The target is a group-specific protein from Bacillales.

Target sequence: MKVESEKALRVKSLSQDILEHLMEDSTSYNHEDLKHVIEMLSRSVSDLATLYTDRECDHETALKGTISKMRISYNVLQYKETSKLVRKQDKYHPQP

Starting binder, a 79-residue minibinder: MSEEEEEEEKQAFYLREIRKILLLMDEIFEEYAKGKHPPPAAVKKIKELVELSEEVTKKIGDEELVEALKEIKEKVEKA

Structure prediction before any mutation:
């Protein structure tokens, strides 16, 4: 199996994971987080379209970038589950 | 329309569009994984995906990304 095919399957898997998360989770997402996800996905779309229109494009690098952007998107949506409205000083560093 | 209803409507819209983008990506990358570059059916789906992304990006107000998507949309139409 080509390295490009393996990375494409990872993108497909991430798409499925995010879709399943959106279906299973509450629809109460932060607007800024949703906009961030849209921007990351749209940048991935631009990279993908370049793969099909520009033969000079490095397919492996573009696919790696897409995977990275989709993982960021997934993480943004998952942080909602671990973030509570009453977040007691998430930036507080406990000292030993 | 109240401010709260407007926000809920925006959230529902963003989620709907995110789902559409992901469904198209799932289909396109399934074809990509089969090793065909570029398959004709994927080119049509890619055009649809770019148009969708441009439309949504306009709504969120990212003008730089909108311009980038317009440029690639024209290239896809020529392919």
């Amino acid at each position: 199996m080509k390295v490009e095919s393996e990375k494409a399957l990872r993108v497909k898997s991430l798409s499925q994971d995010i879709l399943e998360h959106l279906m299973e989770d509450s629809t109460s997402y932060n607007h800024e987080d949703l906009k961030h996800v849209i921007e990351m996905l749209s940048r991935s779309v631009s990279d993908l379209a370049t793969l099909y229109t520009d033969r000079e494009c490095d397919h492996e690098t573009a696919l790696k970038g897409t995977i990275s952007k989709m993982r960021i998107s997934y993480n943004v949506l998952q942080y909602k589950e671990t973030s509570k409205l009453v977040r007691k000083q998430d930036k507080y560093h406990p000292q030993p | 329309m109240s401010e709260e209803e407007e926000e809920e409507e925006k959230q529902a819209f963003y989620l709907r569009e995110i789902r559409k983008i992901l469904l198209l990506m799932d289909e396109i990358f399934e074809e990509y994984a089969k090793g065909k570059h570029p398959p004709p059916a994927a080119v049509k789906k890619i055009k649809e995906l770019v148009e969708l992304s441009e439309e949504v990006t306009k709504k969120i107000g990212d003008e730089e990304l909108v311009e980038a998507l317009k440029e690639i949309k024209e290239k896809v139409e020529k392919a």

Every structure and binding outcome described here is a computer prediction, not a measurement.

The first variant combines Glu7Arg and Leu65Trp. In the starting binder, which serves as the parent, Glu7 in helix 1 hydrogen-bonds to target His31, and Leu65 in helix 3 rests against target Glu39, Ser42 and Arg43. Does predicted binding drop? Yes, it drops, and the parent stays. Arg7 hardly reaches His31, while Trp65 leaves Glu39, meets Ser46 and hydrogen-bonds to Ser42. The bulky ring may disturb nearby packing, but the two changes cannot be separated here.

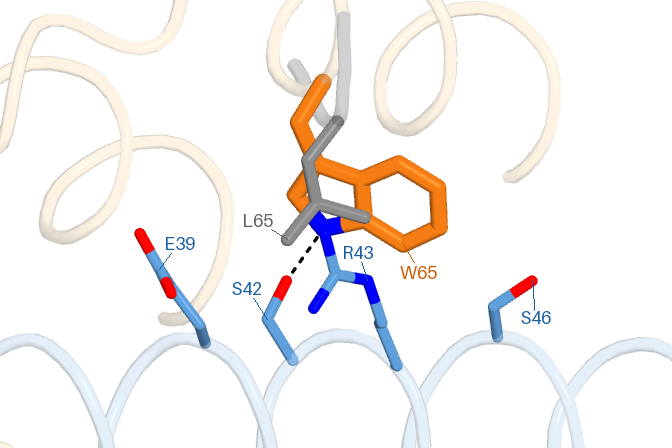
Leu65Trp beside target Glu39, Ser42, Arg43 and Ser46, with the old side chain gray, the new one orange and target residues blue. In every panel, a dashed line is a polar contact in that particular model; the text follows the consensus of the predictions, so the two can differ.

Binder Phe29, in helix 1, sits among target Ala8, Val11, Leu48 and Leu63, and Ser53, in helix 2, touches target Ser42 and Val45. Are Phe29His and Ser53Thr together deleterious to predicted binding? No, they are about neutral, and neither is kept. His29 loses Leu63 and Thr53 loses Val45 on the target. A flat ring, even a polar one, seems to fill this hydrophobic patch adequately.

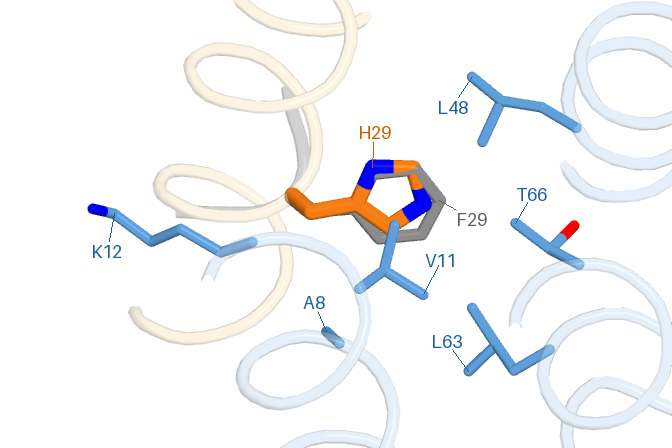
Phe29His among target Ala8, Val11, Leu48 and Leu63.

Asp26, in binder helix 1, forms a salt bridge with target Lys12 and a hydrogen bond with target Gln16. Does Asp26Glu improve modelled binding? No, it is neither better nor worse, so the parent stands. The longer acid keeps the bond to Gln16 but lets go of Lys12, which suggests that this salt bridge contributes little.

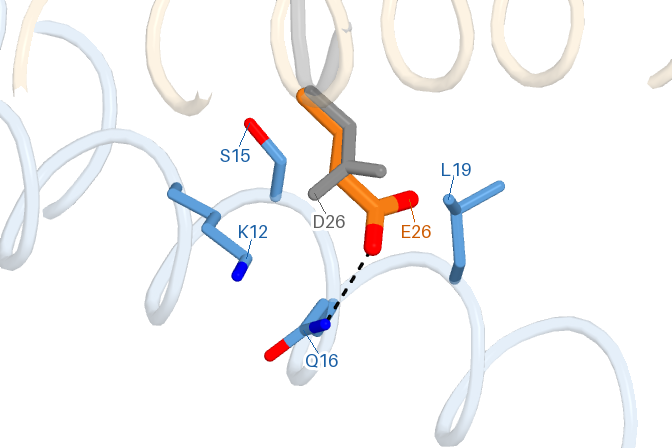
Asp26Glu near target Lys12 and Gln16.

Binder Leu15, in helix 1, lies against target Tyr29 and Leu34, and Ile46, in helix 2, against target Ala49 and Tyr52. Claim: a variant with Leu15Asp and Ile46Lys is predicted to bind better than the parent. Agree or disagree? Disagree; it fares far worse and is discarded. No reliable bound arrangement emerges. Both changes put a charge against nonpolar surface, where shedding water is costly, so either could be responsible.

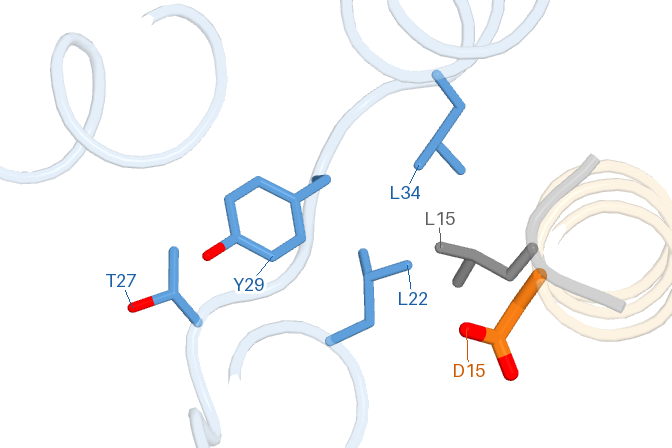
Leu15Asp with target Tyr29 and Leu34.

Imagine a binder that differs from the parent only by Met25Leu and Asp26Ala, both in helix 1. Met25 touches target Met70, and Asp26 bonds to target Lys12 and Gln16. How would its predicted affinity compare? It is higher, and this variant becomes the parent. Leu25 keeps Met70, and Ala26 touches Lys12 without the polar bonds. Binder Ile18 now reaches target Leu41, and Phe29 adds target Leu51 and Thr66. Alanine favors a helix more than aspartate does, and the pair may let helix 1 seat more closely, though neither change can be credited alone.

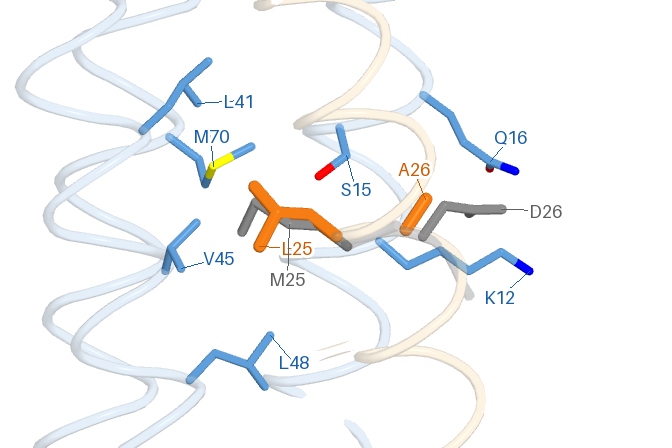
Met25Leu and Asp26Ala facing target Lys12, Gln16 and Met70.

Binder Phe29 now contacts target Ala8, Val11, Leu48, Leu51, Leu63 and Thr66. Does Phe29Tyr show enhanced predicted affinity over the parent? No, it is comparable, and phenylalanine stays. The tyrosine loses Leu51 and Thr66 but holds the rest. As with histidine, keeping a ring against Ala8, Val11 and Leu48 appears to be enough.

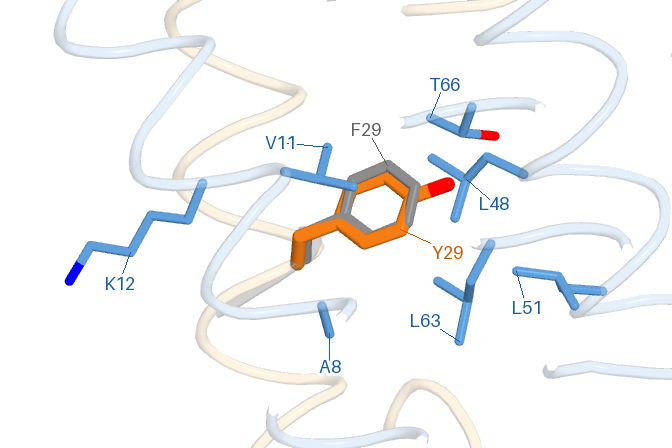
Phe29Tyr among target Ala8, Val11, Leu48, Leu51, Leu63 and Thr66.

Judge the variant with Glu30Leu and Ile46Tyr. Glu30, in binder helix 1, forms a salt bridge with target Lys12, and Ile46 nestles against target Leu48, Ala49 and Tyr52. Does computed binding drop? Yes, steeply, and the parent is retained. The complex is too uncertain for new contacts to be read. Tyrosine may be too large for position 46, or the remaining salt bridge to Lys12 may matter.

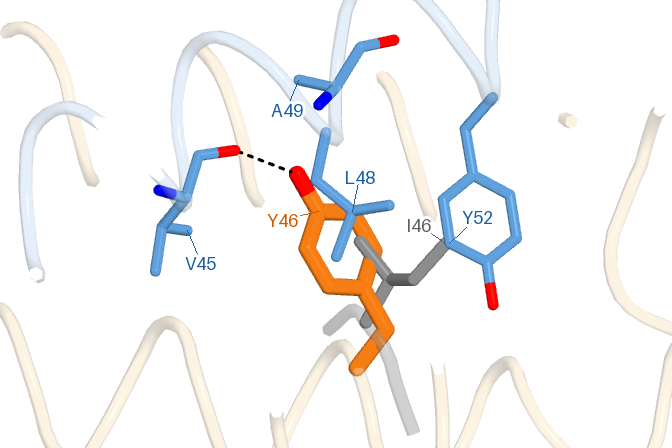
Ile46Tyr beside target Leu48, Ala49 and Tyr52.

In binder helix 2, Ala42 only grazes target Tyr52, while Ile60 leans on target Lys35 and Ile38. Is the combination of Ala42Val and Ile60Ala deleterious to predicted binding? No, it is advantageous, and both changes carry forward. Val42 still only grazes Tyr52, and Ala60 retains just Ile38. Hydrogen bonds appear from binder Glu7 to target His31 and from binder Gln11 to target Ser28. A small shift in seating is possible, but the changed residues' own contacts do not explain the gain.

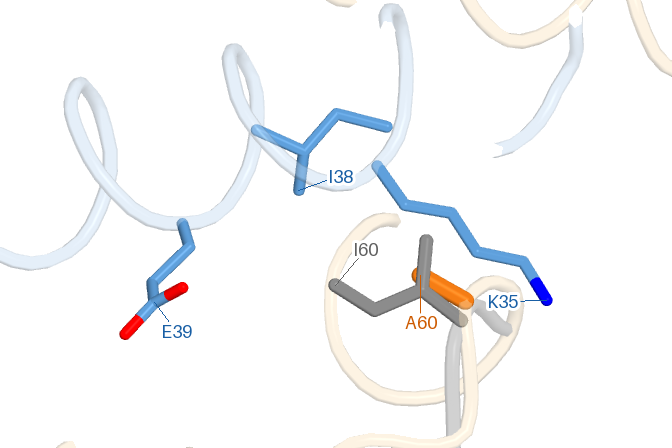
Ile60Ala near target Lys35, Ile38 and Glu39.

Ala79, at the binder's C-terminus, makes little contact with target Thr53. Does Ala79Met represent an improvement in predicted binding? Yes, and it joins the parent. Met79 lies against target Tyr52 and Thr53. Binder Tyr32 also gains a backbone hydrogen bond with Tyr52, and Ile72 meets target Ser46. The long, flexible nonpolar side chain probably covers surface that alanine cannot reach.

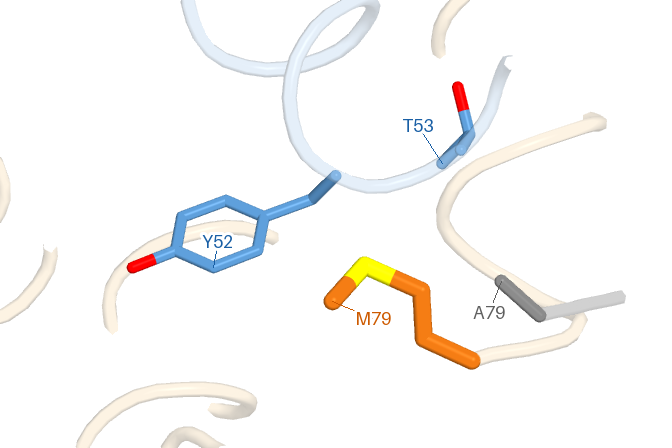
Ala79Met next to target Tyr52 and Thr53.

Binder Ser53 touches target Ser42 and Val45, and Lys75, in helix 3, touches target Thr53. Claim: Ser53Glu with Lys75Glu gives a better predicted binder. Agree or disagree? Disagree; it is worse, and is set aside. Glu53 adds target Leu41 and hydrogen-bonds to Ser42, and Glu75 keeps its neighbor. However, binder Leu25 loses target Val45, and Tyr32 loses its bond to target Tyr52. Burying an acid beside Leu41 and Val45 may cost more than the new bonds repay, though the charge reversal at 75 could contribute.

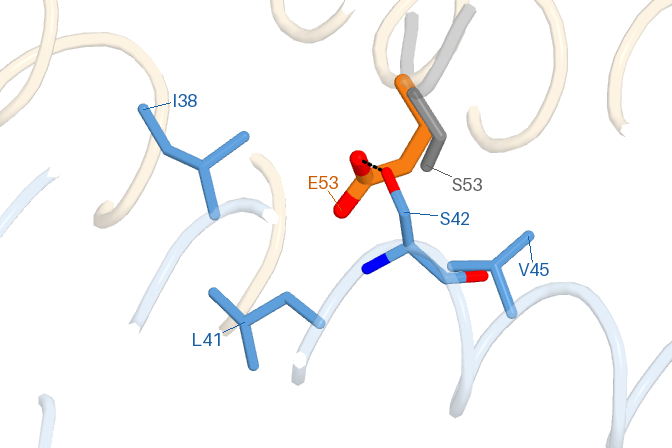
Ser53Glu among target Ile38, Leu41, Ser42 and Val45.

Imagine changing only Pro38Ile, in the loop after binder helix 1, where the proline rests on target Tyr52. How would modelled affinity compare? It is far lower, so proline stays. Ile38 touches both Tyr52 and Leu48 of the target, yet binder Tyr32 loses its backbone hydrogen bond with Tyr52. Proline's rigidity probably holds the loop in a useful shape, which extra hydrophobic contact cannot replace.

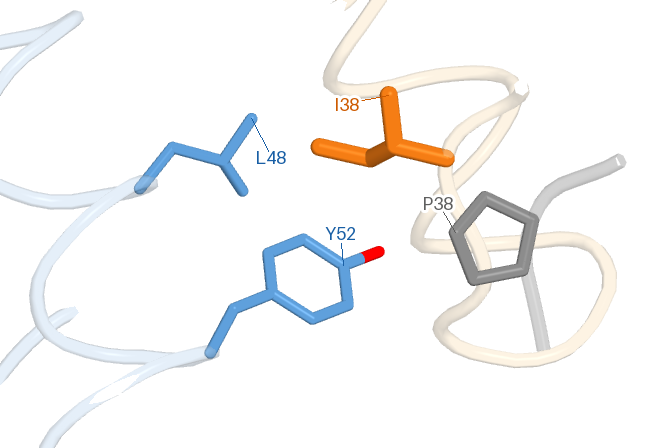
Pro38Ile beside target Leu48 and Tyr52.

Binder Ala60 touches target Ile38, and Asp62, in the following loop, sits near the like charge of target Glu39. Does Ala60Met with Asp62Ile show enhanced predicted affinity? No, it is comparable, and the parent is unchanged. Met60 spreads over target His31, Leu34, Lys35 and Ile38, and Ile62 meets Lys35 and Glu39, while binder Lys10 loses His31. Added contact and relief of the repulsion bring no net benefit, perhaps because this edge is exposed to water.

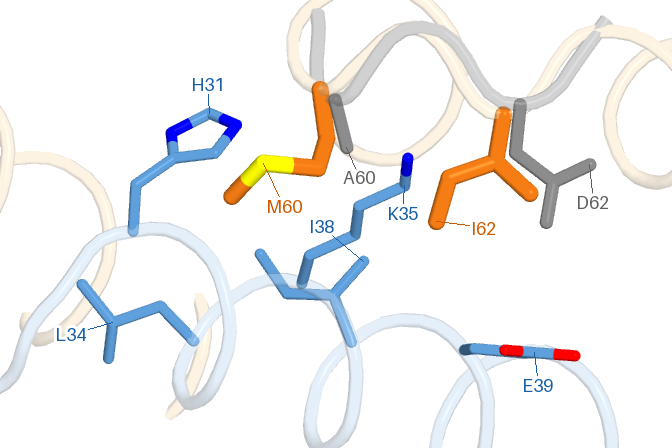
Ala60Met and Asp62Ile near target His31, Leu34, Lys35, Ile38 and Glu39.

Judge the variant with Glu7Leu and Met79Asp. Binder Glu7 hydrogen-bonds to target His31, and Met79 covers target Tyr52 and Thr53. Does predicted binding drop? Yes, it drops, and neither change is kept. Leu7 scarcely meets His31, Asp79 finds no lasting partner, and binder Ile72 loses target Ser46. Since methionine at 79 helps on its own, its removal is the likelier cause.

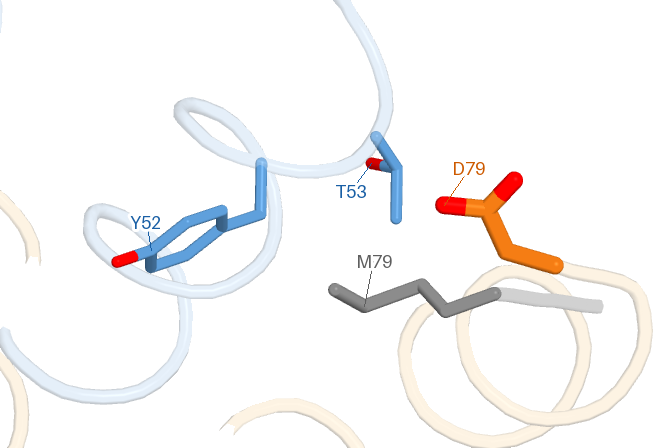
Met79Asp with target Tyr52 and Thr53.

Gln11, in binder helix 1, contacts target Leu34, and Leu49, in helix 2, contacts target Val45. Are Gln11Glu and Leu49Met deleterious to computed binding? No, together they are neutral, and the parent stands. Glu11 hydrogen-bonds to target Ser28 and the backbone of Tyr29, and Met49 adds target Leu48. Binder Ile21 loses target Leu41 and Phe29 loses target Leu51, so gains and losses may cancel.

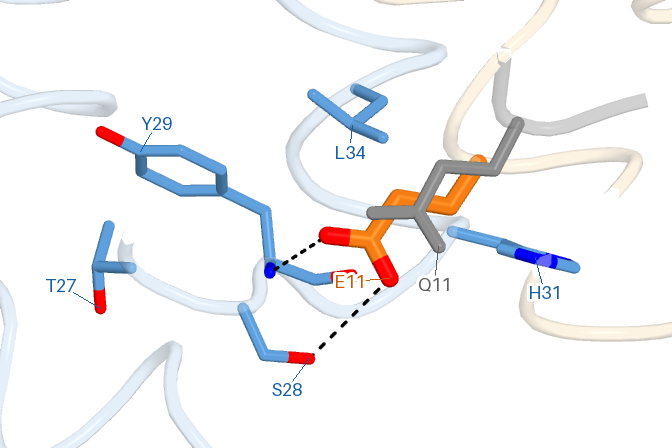
Gln11Glu near target Ser28, Tyr29 and Leu34.

Binder Glu7 still holds target His31 through hydrogen bonds. Does Glu7Lys alone improve predicted binding? No, it is neither better nor worse, and glutamate stays. Lys7 makes almost no contact with His31, so those bonds look dispensable. This points toward Leu65Trp and Met79Asp as the harmful changes in the earlier pairs involving position 7, although arginine and leucine need not behave like lysine.

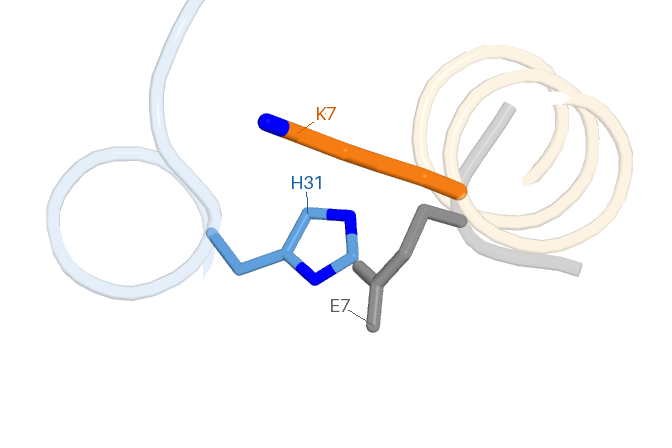
Glu7Lys beside target His31.

Ala33, at the end of binder helix 1, touches target Ser5 and Leu9 and makes a backbone hydrogen bond with Ser5. Claim: Ala33Gln is predicted to bind better than the parent. Agree or disagree? Disagree; it is about equal and is not adopted. Gln33 makes the same contacts, so its extra length probably extends into water.

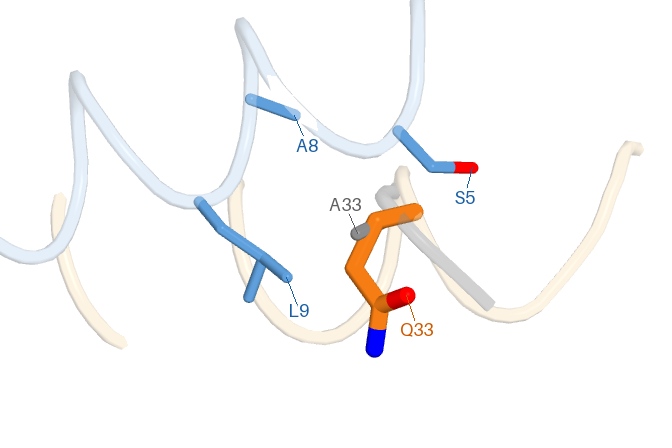
Ala33Gln near target Ser5, Ala8 and Leu9.

Imagine a variant with Leu15Phe and Thr57Asp. Binder Leu15 lies on target Tyr29 and Leu34, and Thr57, in helix 2, hydrogen-bonds to target Ser42. How would its predicted affinity compare? It is far lower, and the parent remains. Phe15 trades target Leu34 for Leu22, Asp57 has no stable contact, and binder Ser53 and Leu65 both lose Ser42. The larger ring may shift the binder, or the acid may disrupt the cluster around Ser42.

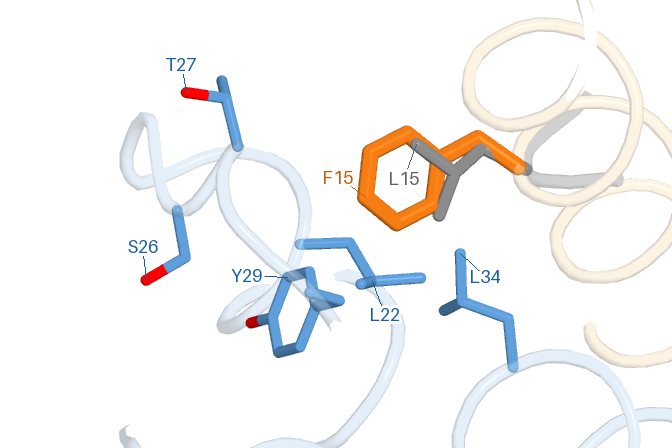
Leu15Phe among target Leu22, Tyr29 and Leu34.

Binder Phe29 fills the patch formed by target Ala8, Val11, Leu48, Leu51, Leu63 and Thr66, while Leu69, in helix 3, just brushes target Ser42 and Ser46. Does Phe29Leu with Leu69Lys show enhanced predicted affinity? No, it is greatly diminished, and both are dropped. Leu29 keeps only Ala8, Val11 and Leu48. Lys69 hydrogen-bonds to Ser42, while binder Ser53 loses Ser42 and Ile72 loses Ser46. Histidine at 29 is tolerated with the same contacts as leucine, so the likelier causes are the missing ring shape or a lysine intruding near Ser42.

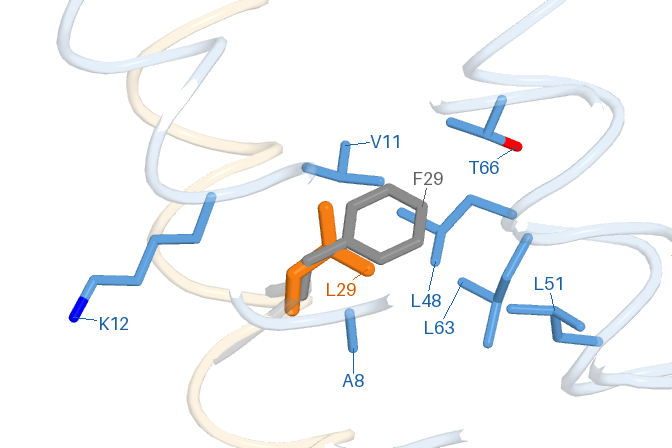
Phe29Leu among target Ala8, Val11, Leu48, Leu51, Leu63 and Thr66.

The best design carries Met25Leu, Asp26Ala, Ala42Val, Ile60Ala and Ala79Met. It has a confidently modelled interface and is predicted to bind far better than the starting binder.

Final sequence: MSEEEEEEEKQAFYLREIRKILLLLAEIFEEYAKGKHPPPAVVKKIKELVELSEEVTKKAGDEELVEALKEIKEKVEKM

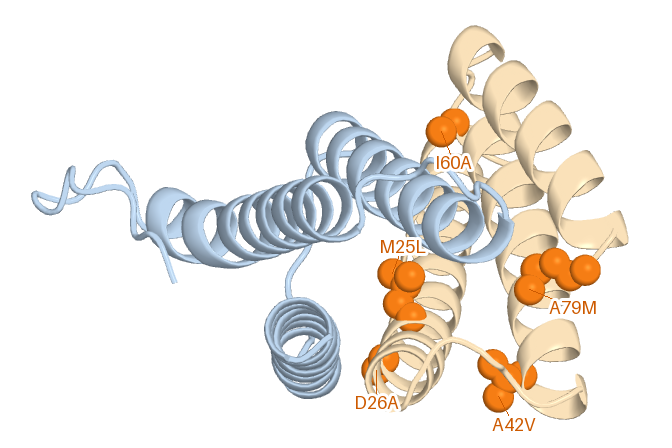
The final complex, with the target pale blue, the binder pale orange and side chains that differ from the start as orange spheres.

For this target, the predictions favor a long hydrophobic face on binder helix 1. Leu15, Ile18, Leu22 and Leu25 cover a strip that includes target Leu19, Leu34, Ile38, Leu41 and Met70. Position 29 appears to suit a ring near target Ala8, Val11 and Leu48, and position 26 needs no acid. Around target Tyr52, the predictions favor proline at binder position 38 and a long nonpolar side chain at 79, the clearest lessons from single changes. Small neutral residues at binder positions 53 and 57 seem to suit the surface around target Ser42.

The predictions argue against charged or aromatic replacements at binder positions 15 and 46, acids at 53, 57 and 79, tryptophan at 65 and lysine at 69, although all of these come from paired changes. Positions 7, 11, 33 and 62 look more forgiving. Extra hydrogen bonds or contacts are not enough in themselves, and the favored designs preserve the central hydrophobic packing and the proline loop.